# Fitting a minibinder to a bacterial cyclophilin-like protein

The starting design was a 64-residue minibinder with three helices and a long loop, set against a bacterial cyclophilin-like domain-containing protein.

Target sequence: MNKLIITFMICFFSIVSYAKDNQTMTDVQIKLIMNDKIVTATLVDNETTRDFIKLLPLNLTLEDYANTEKISNLPKKLSTKGVPAGYTPSKGDIAYYAPWGNLAIFHKNFSYSRGLVILAKLDSDIELFEVQGSINVKIELIK

Starting design: EEEELSSSESRRKARRLLRKLAKLLDQKNFVRGKKASSEQIKKALEYYAENPEELEATVAELSQ

The two are predicted to dock like this:
Amino acid sequence: MNKLIITFMICFFSIVSYAKDNQTMTDVQIKLIMNDKIVTATLVDNETTRDFIKLLPLNLTLEDYANTEKISNLPKKLSTKGVPAGYTPSKGDIAYYAPWGNLAIFHKNFSYSRGLVILAKLDSDIELFEVQGSINVKIELIK
Amino acid sequence: EEEELSSSESRRKARRLLRKLAKLLDQKNFVRGKKASSEQIKKALEYYAENPEELEATVAELSQ
């Protein structure tokens, strides 16, 4: 009797631990290192962000696009399984644009865009991405 | 045989939609409603060739 109850409790804790590991993404941050500055962003949990963090650490050259964002190609395409068809980006969003396979960091709001997937939101210092010209950035997962 | 014909018809529809998409992107100079380079247009067409449901939806949006 008592051994059966203990075994059931152990299996229950294992299931809970497994589920907890699948949900840890919601509190995960990345840092963007730009020479003498470090900026953090908080990940949004989805299939695409889970693929994105597997590429980290990354060194990227961000370039201006459309006066609304900085963009850089990623070294491989990310899965968009189960994500919404698109969304409306806000200032400070870090997104993936599936048709080009690139990362986009928005420093202005933009209209609904099919093919955009939210990856993260900058925690601060959005104005650093408003400066015209290329920006070299290293992106790392924060433990 | 009938599945092959249906597959062949689906491939023809996809090719027609890709040609229409290429024309629309060239006329509007956009993917996402912003000016796009020839390389960006090529990448988009490759993506849509692999994603036919998104191709159809995107052509419909750009045609309006």

All structures and outcomes here were computed, not measured, with each effect judged by comparing predicted interfaces. Residues named with numbers up to 64 are the binder's, and those from 65 upward are the target's.

In the binder's loop, Arg32 lay against the target's Tyr65 and Tyr97 and formed a salt bridge with Glu69, while Lys34 rested on Tyr65 and Ala66. From helix 2, Gln40 and Lys43 leaned on Trp100, with a backbone hydrogen bond linking Gln40 to Trp100 and a hydrogen bond linking Lys43 to Asn73. Tyr47 covered Ala98 and Pro99, and Tyr48 also met Pro99. On helix 3, Glu54 and Glu61 paired with the target's Arg114.

## Helices 2 and 3

The first trial was T58E, and predicted binding stayed level. Thr58 had only grazed the target's Arg114, whereas glutamate settled against it, but the opposite charges formed no salt bridge. The starting design remained the running best, to be replaced only by an improvement.

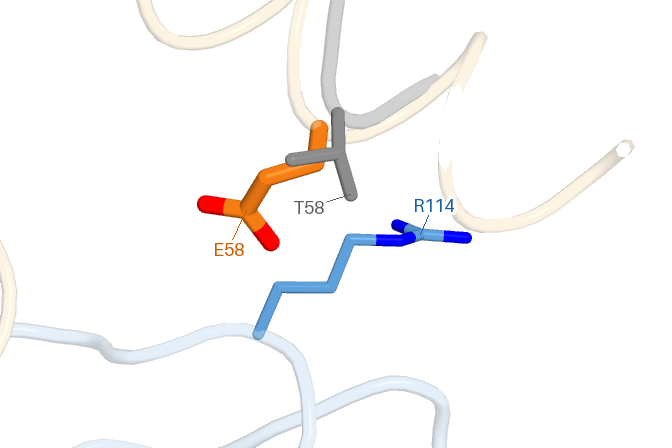
T58E beside the target's Arg114, with the old side chain in gray, the new one in orange and the target in blue. Throughout, dashed lines are the polar contacts of just the one model drawn; the text counts only contacts that most of the models share.

Honestly, the Q40A mutant looked like a large step backward in the prediction. Gln40 had both packed and hydrogen-bonded against Trp100, and with alanine the binder could not be placed reliably. Alanine can still make backbone hydrogen bonds, so the missing side chain was probably what mattered.

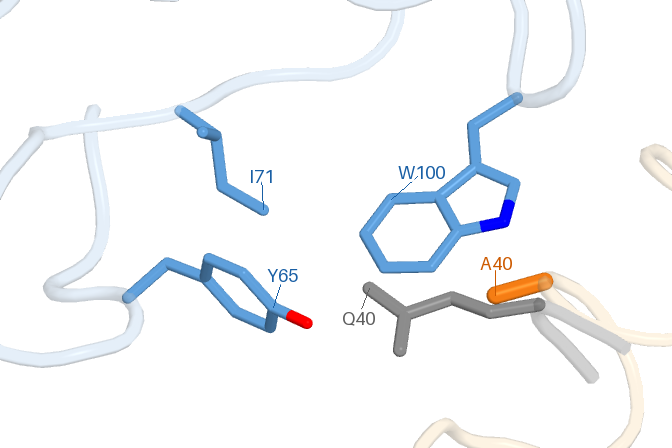
Q40A with the target's Tyr65, Ile71 and Trp100.

According to the prediction, Y47W with T58S made the binder worse at holding the target. Tryptophan covered Ala98 and Pro99 as tyrosine had, and serine, like threonine, only brushed Arg114. Elsewhere, Lys34 came off Ala66. The larger ring may have nudged the binder, but neither substitution was tested alone.

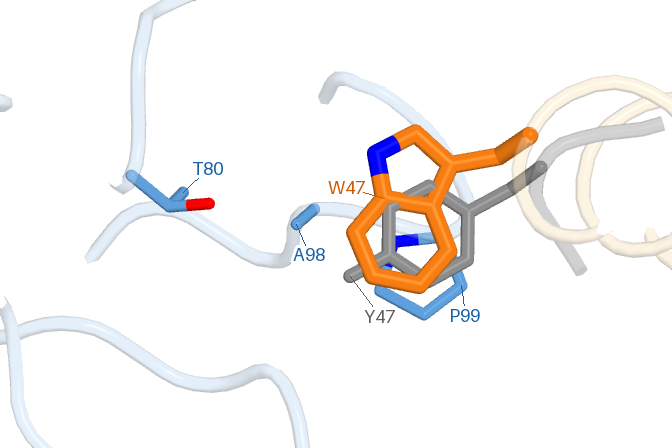
Y47W with the target's Thr80, Ala98 and Pro99.

Given K43R and Y48L, modelled binding dropped sharply. Lys43 had engaged Asn73 and Trp100, and Tyr48 had met Pro99, but the variant had no dependable placement to compare. Arginine's broader tip may have fitted poorly, or leucine may have been a weak stand-in for an aromatic ring against proline.

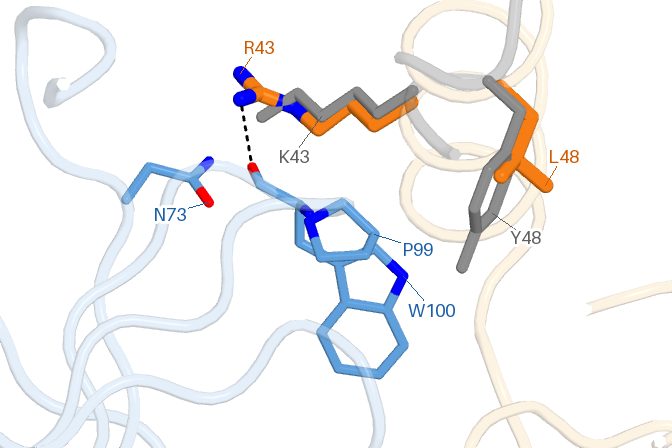
K43R and Y48L with the target's Asn73, Pro99 and Trp100.

The mutant carrying K35R and A44R looked like a wash in the model. Position 35 gave up its faint touch on Tyr65, while Arg44 skimmed Pro99 and Trp100, as alanine had, along with Tyr97. Val31 gained a backbone hydrogen bond to Tyr65 and Arg32 reached Phe106, but Lys43 lost its bond to Asn73 and Tyr48 left Pro99. The gains and losses plausibly cancelled.

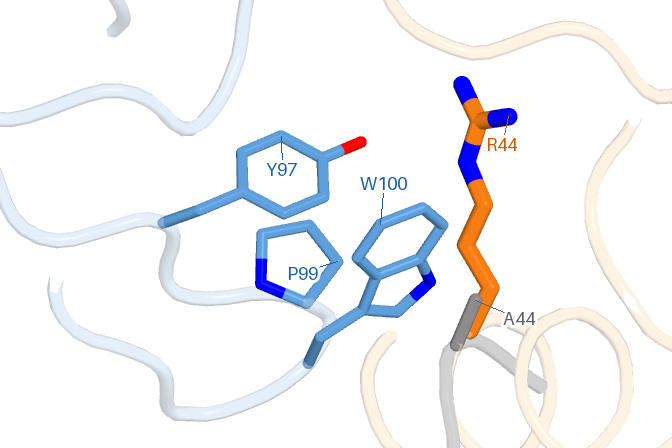
A44R with the target's Tyr97, Pro99 and Trp100.

## The loop and the helices that follow it

Together, R32W and K43A were predicted to make the binder worse at holding the target. They removed the charge that paired with Glu69 and the amine that bonded to Asn73, and the binder's position became uncertain. Either loss could have been responsible.

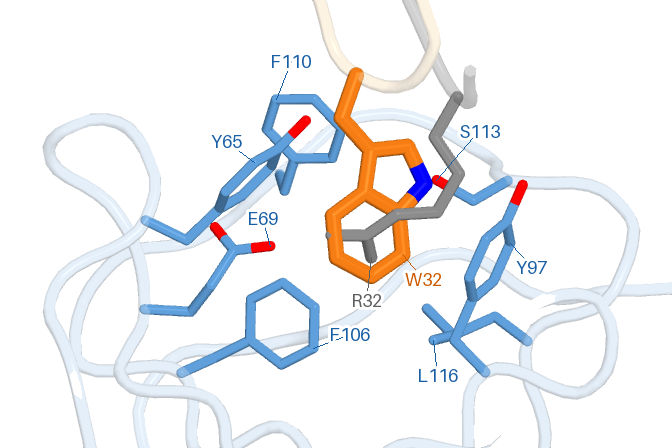
R32W among target residues including Tyr65, Glu69, Tyr97 and Phe106.

With E53A, computed binding held steady. Neither glutamate nor alanine kept up any contact with the target from this spot on helix 3, so the interface apparently had little to lose.

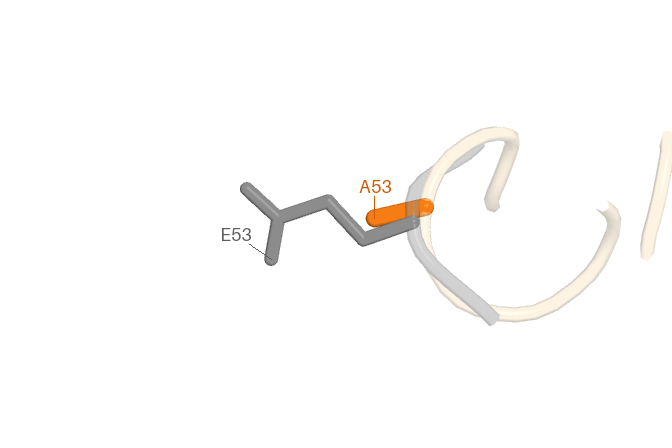
E53A, with no target residue close enough to be drawn.

The R32A and Q40A double mutant looked like a major predicted setback. Both long side chains were cut to methyl groups, one from beside Glu69 and the tyrosines, the other from beside Trp100, and no trustworthy arrangement emerged. Since Q40A had been very damaging alone, this trial said little about Arg32.

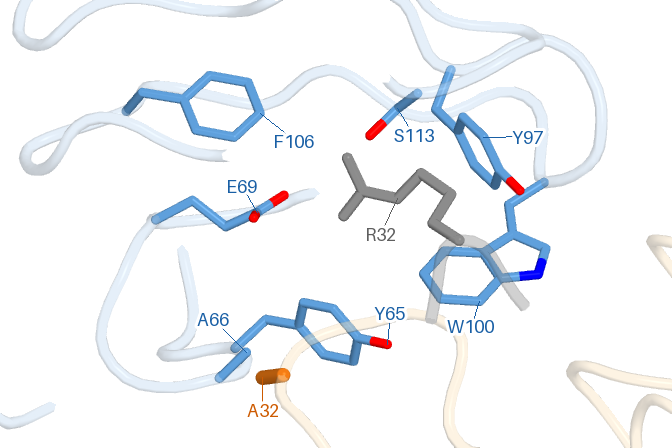
R32A laid onto the earlier design's pose, with target residues including Tyr65, Glu69 and Tyr97.

According to the prediction, V31F left the binder no better or worse at holding the target. Valine had made no lasting contact, while phenylalanine nestled against Tyr97 and Trp100. An aromatic ring suits such neighbors, and the contacts did not explain why it brought no benefit.

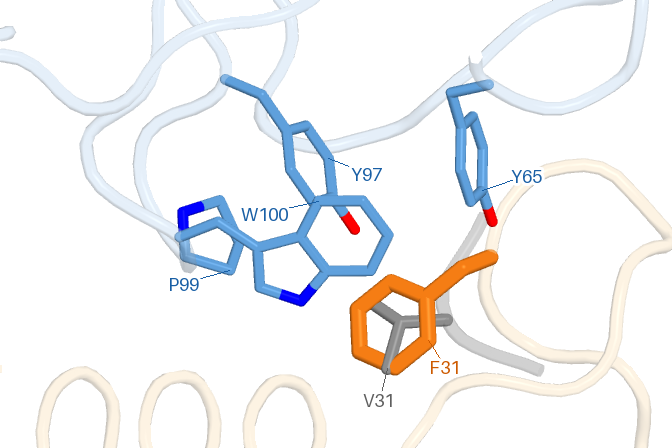
V31F with the target's Tyr65, Tyr97, Pro99 and Trp100.

Given A36P, predicted binding rose. Alanine had scarcely reached Trp100, whereas proline sat against it. Nearby, Val31 gained the backbone hydrogen bond to Tyr65, and Arg32 met Phe106. Proline packs well on aromatic rings and restricts the backbone, so it may have both added contact and steadied the loop. This design became the running best, and later trials carried Pro36.

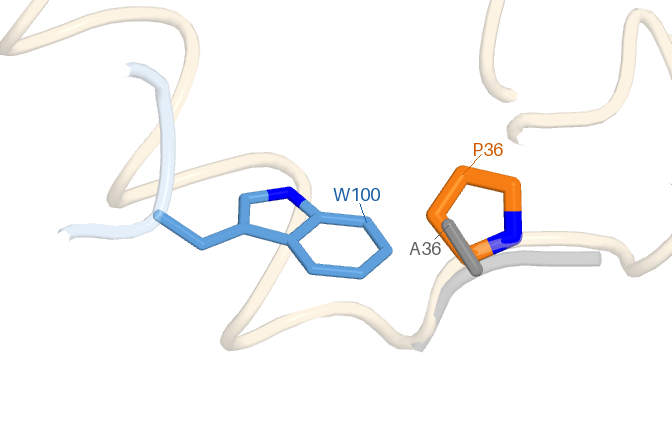
A36P beside the target's Trp100.

The mutant combining K34T and Q40R looked like a step backward in the model. The shorter threonine kept Tyr65 but not Ala66, while Arg40 preserved the packing and backbone bond with Trp100. Val31 lost its bond to Tyr65, and Arg32 stopped packing against Glu69 and Phe106. Either substitution might have unsettled the loop.

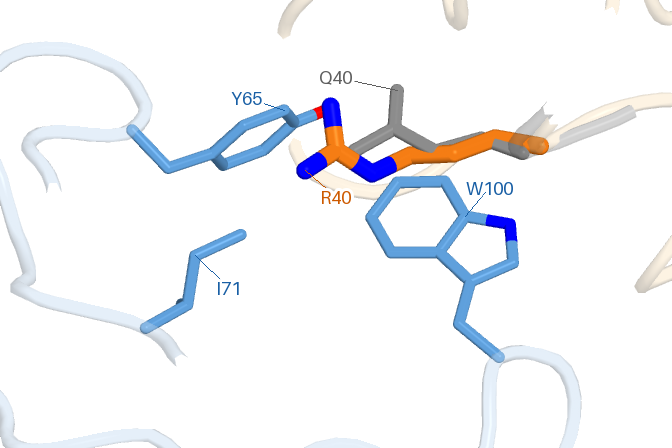
Q40R with the target's Tyr65, Ile71 and Trp100.

By the prediction, F30G weakened the binder's hold on the target. Neither residue had a stable target contact, yet neighboring Val31 lost its bond to Tyr65 and its packing against Tyr97 and Trp100. New packing between Glu61 and Arg114 did not compensate. Trading a bulky ring for flexible glycine probably loosened the loop, suggesting that a residue can support an interface from outside it.

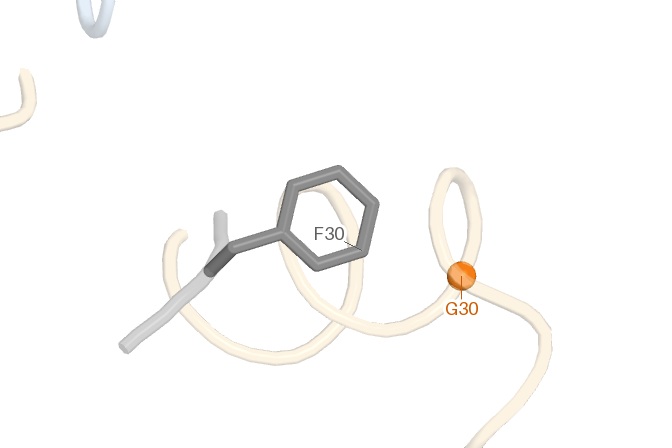
F30G, with the old binder laid onto the new pose and no target residue close enough to be drawn.

With R32Y and Y47W, expected binding fell steeply. In the running best, Arg32 lay against Glu69, Phe106 and Phe110, with a salt bridge to Glu69 and a hydrogen bond to Ser113. Uncharged tyrosine met only Tyr65. Val31 also lost its Tyr65 bond and Trp100 contact, and Lys34 left Ala66, although Glu54 gained packing against Arg114. Trp47 still covered Ala98 and Pro99. Losing arginine's network was a plausible cause, but Y47W had featured in an earlier setback and could have contributed.

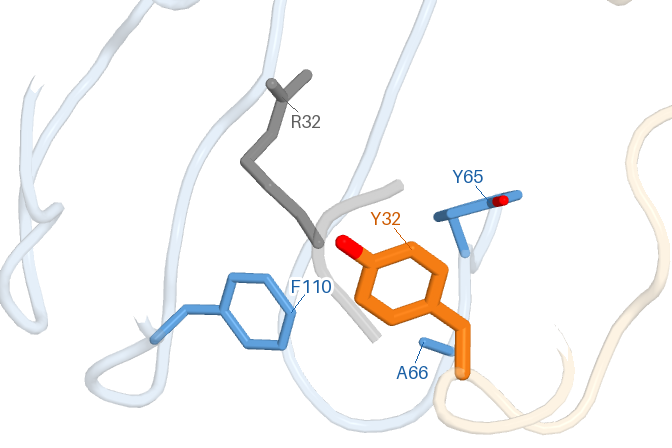
R32Y, with the old binder laid onto the new pose, beside the target's Tyr65, Ala66 and Phe110.

## Charged side chains around the interface

Honestly, the E54N mutant looked like a long step backward in predicted binding. Glu54 had formed a salt bridge with Arg114, which the shorter, neutral asparagine hardly reached. The binder shifted, with Arg32 losing its packing against Glu69 and Phe106, and Lys34 leaving Tyr65. That salt bridge apparently helped position the whole binder.

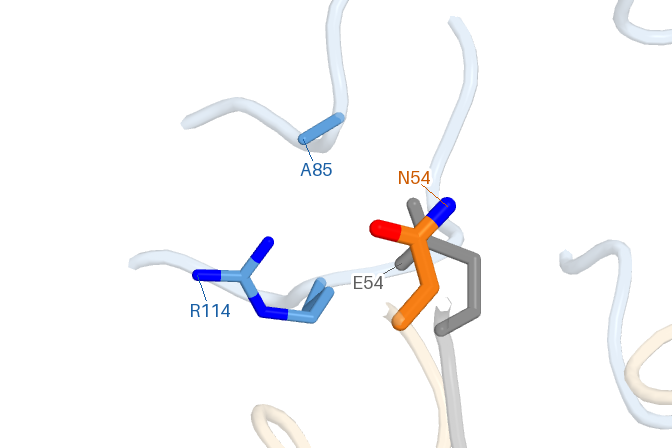
E54N with the target's Ala85 and Arg114.

According to the prediction, E50K made the binder worse at holding the target. Glu50, on helix 2, had lightly touched the target's Lys77, while lysine found no regular partner. Reversing the charge probably turned attraction into repulsion, which can matter even without close contact.

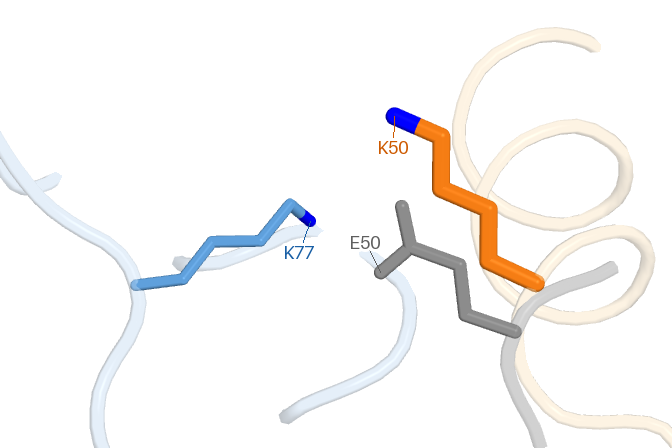
E50K beside the target's Lys77.

Given D26K and E53A, computed binding rose. Neither position 26 on helix 1 nor position 53 on helix 3 held a target contact before or after, so contacts did not explain the gain. E53A had been neutral alone, which hinted at a role for D26K, but that trial lacked Pro36. Both substitutions entered the running best.

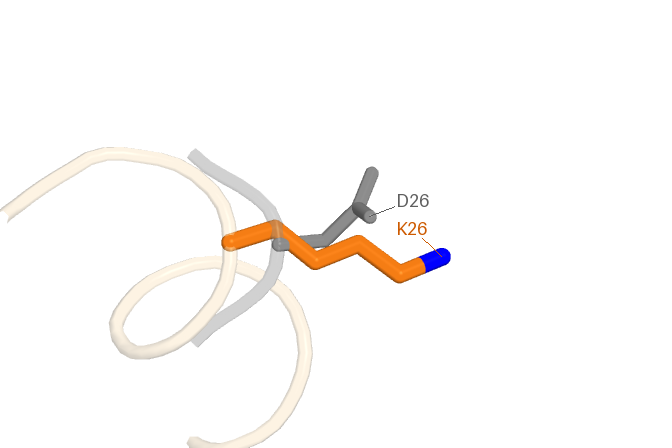
D26K, with no target residue close enough to be drawn.

## Helix 2 at the target's Trp100

The Q40R mutant looked like a large step backward in the prediction. Arginine lay against Tyr65 and Trp100 but lacked the backbone hydrogen bond that Gln40 had made. Val31 lost its packing against Tyr65, and Arg32 left Phe106. The backbone bond had survived when Q40R accompanied K34T, so the common thread was lost loop contacts, perhaps from crowding by the longer side chain.

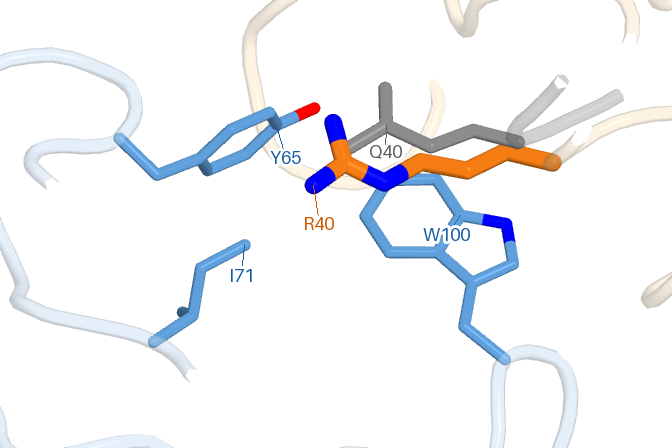
Q40R with the target's Tyr65, Ile71 and Trp100.

## The whole interface

The best design overall carried D26K, A36P and E53A. It was predicted to bind far better than the start, with a confidently modelled interface.

Final design: EEEELSSSESRRKARRLLRKLAKLLKQKNFVRGKKPSSEQIKKALEYYAENPAELEATVAELSQ

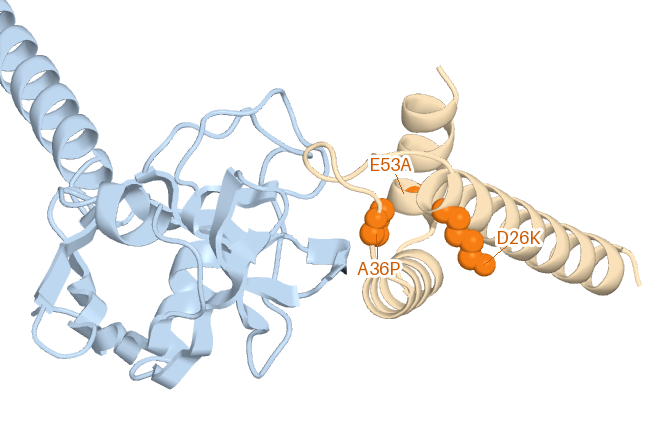
The final complex, with the target in pale blue, the binder in pale orange and side chains that differ from the start as orange spheres.

The predictions favored a well-supported loop across the target's aromatic patch. That meant proline at 36 against Trp100, and arginine at 32 pairing with Glu69 amid Tyr97, Phe106 and Phe110. Val31 and Lys34 covered Tyr65, with Phe30 apparently bracing the loop.

On helix 2, they favored glutamine at 40 against Trp100, where both alanine and arginine fared far worse. Lys43 at Asn73 and the tyrosines at 47 and 48 over Pro99 also seemed worth keeping, though these were changed only in paired substitutions. The target's positive charges called for acidic partners, with Glu50 bridging to Lys77 in the final design, and Glu54 and Glu61 to Arg114.

The changes to avoid, by these predictions, were glycine at 30, a positive charge at 50, loss of the acid at 54, resizing Gln40 and, less certainly, replacing Arg32. Extra contact alone, as with Phe31 or Glu58, was not enough to improve predicted binding.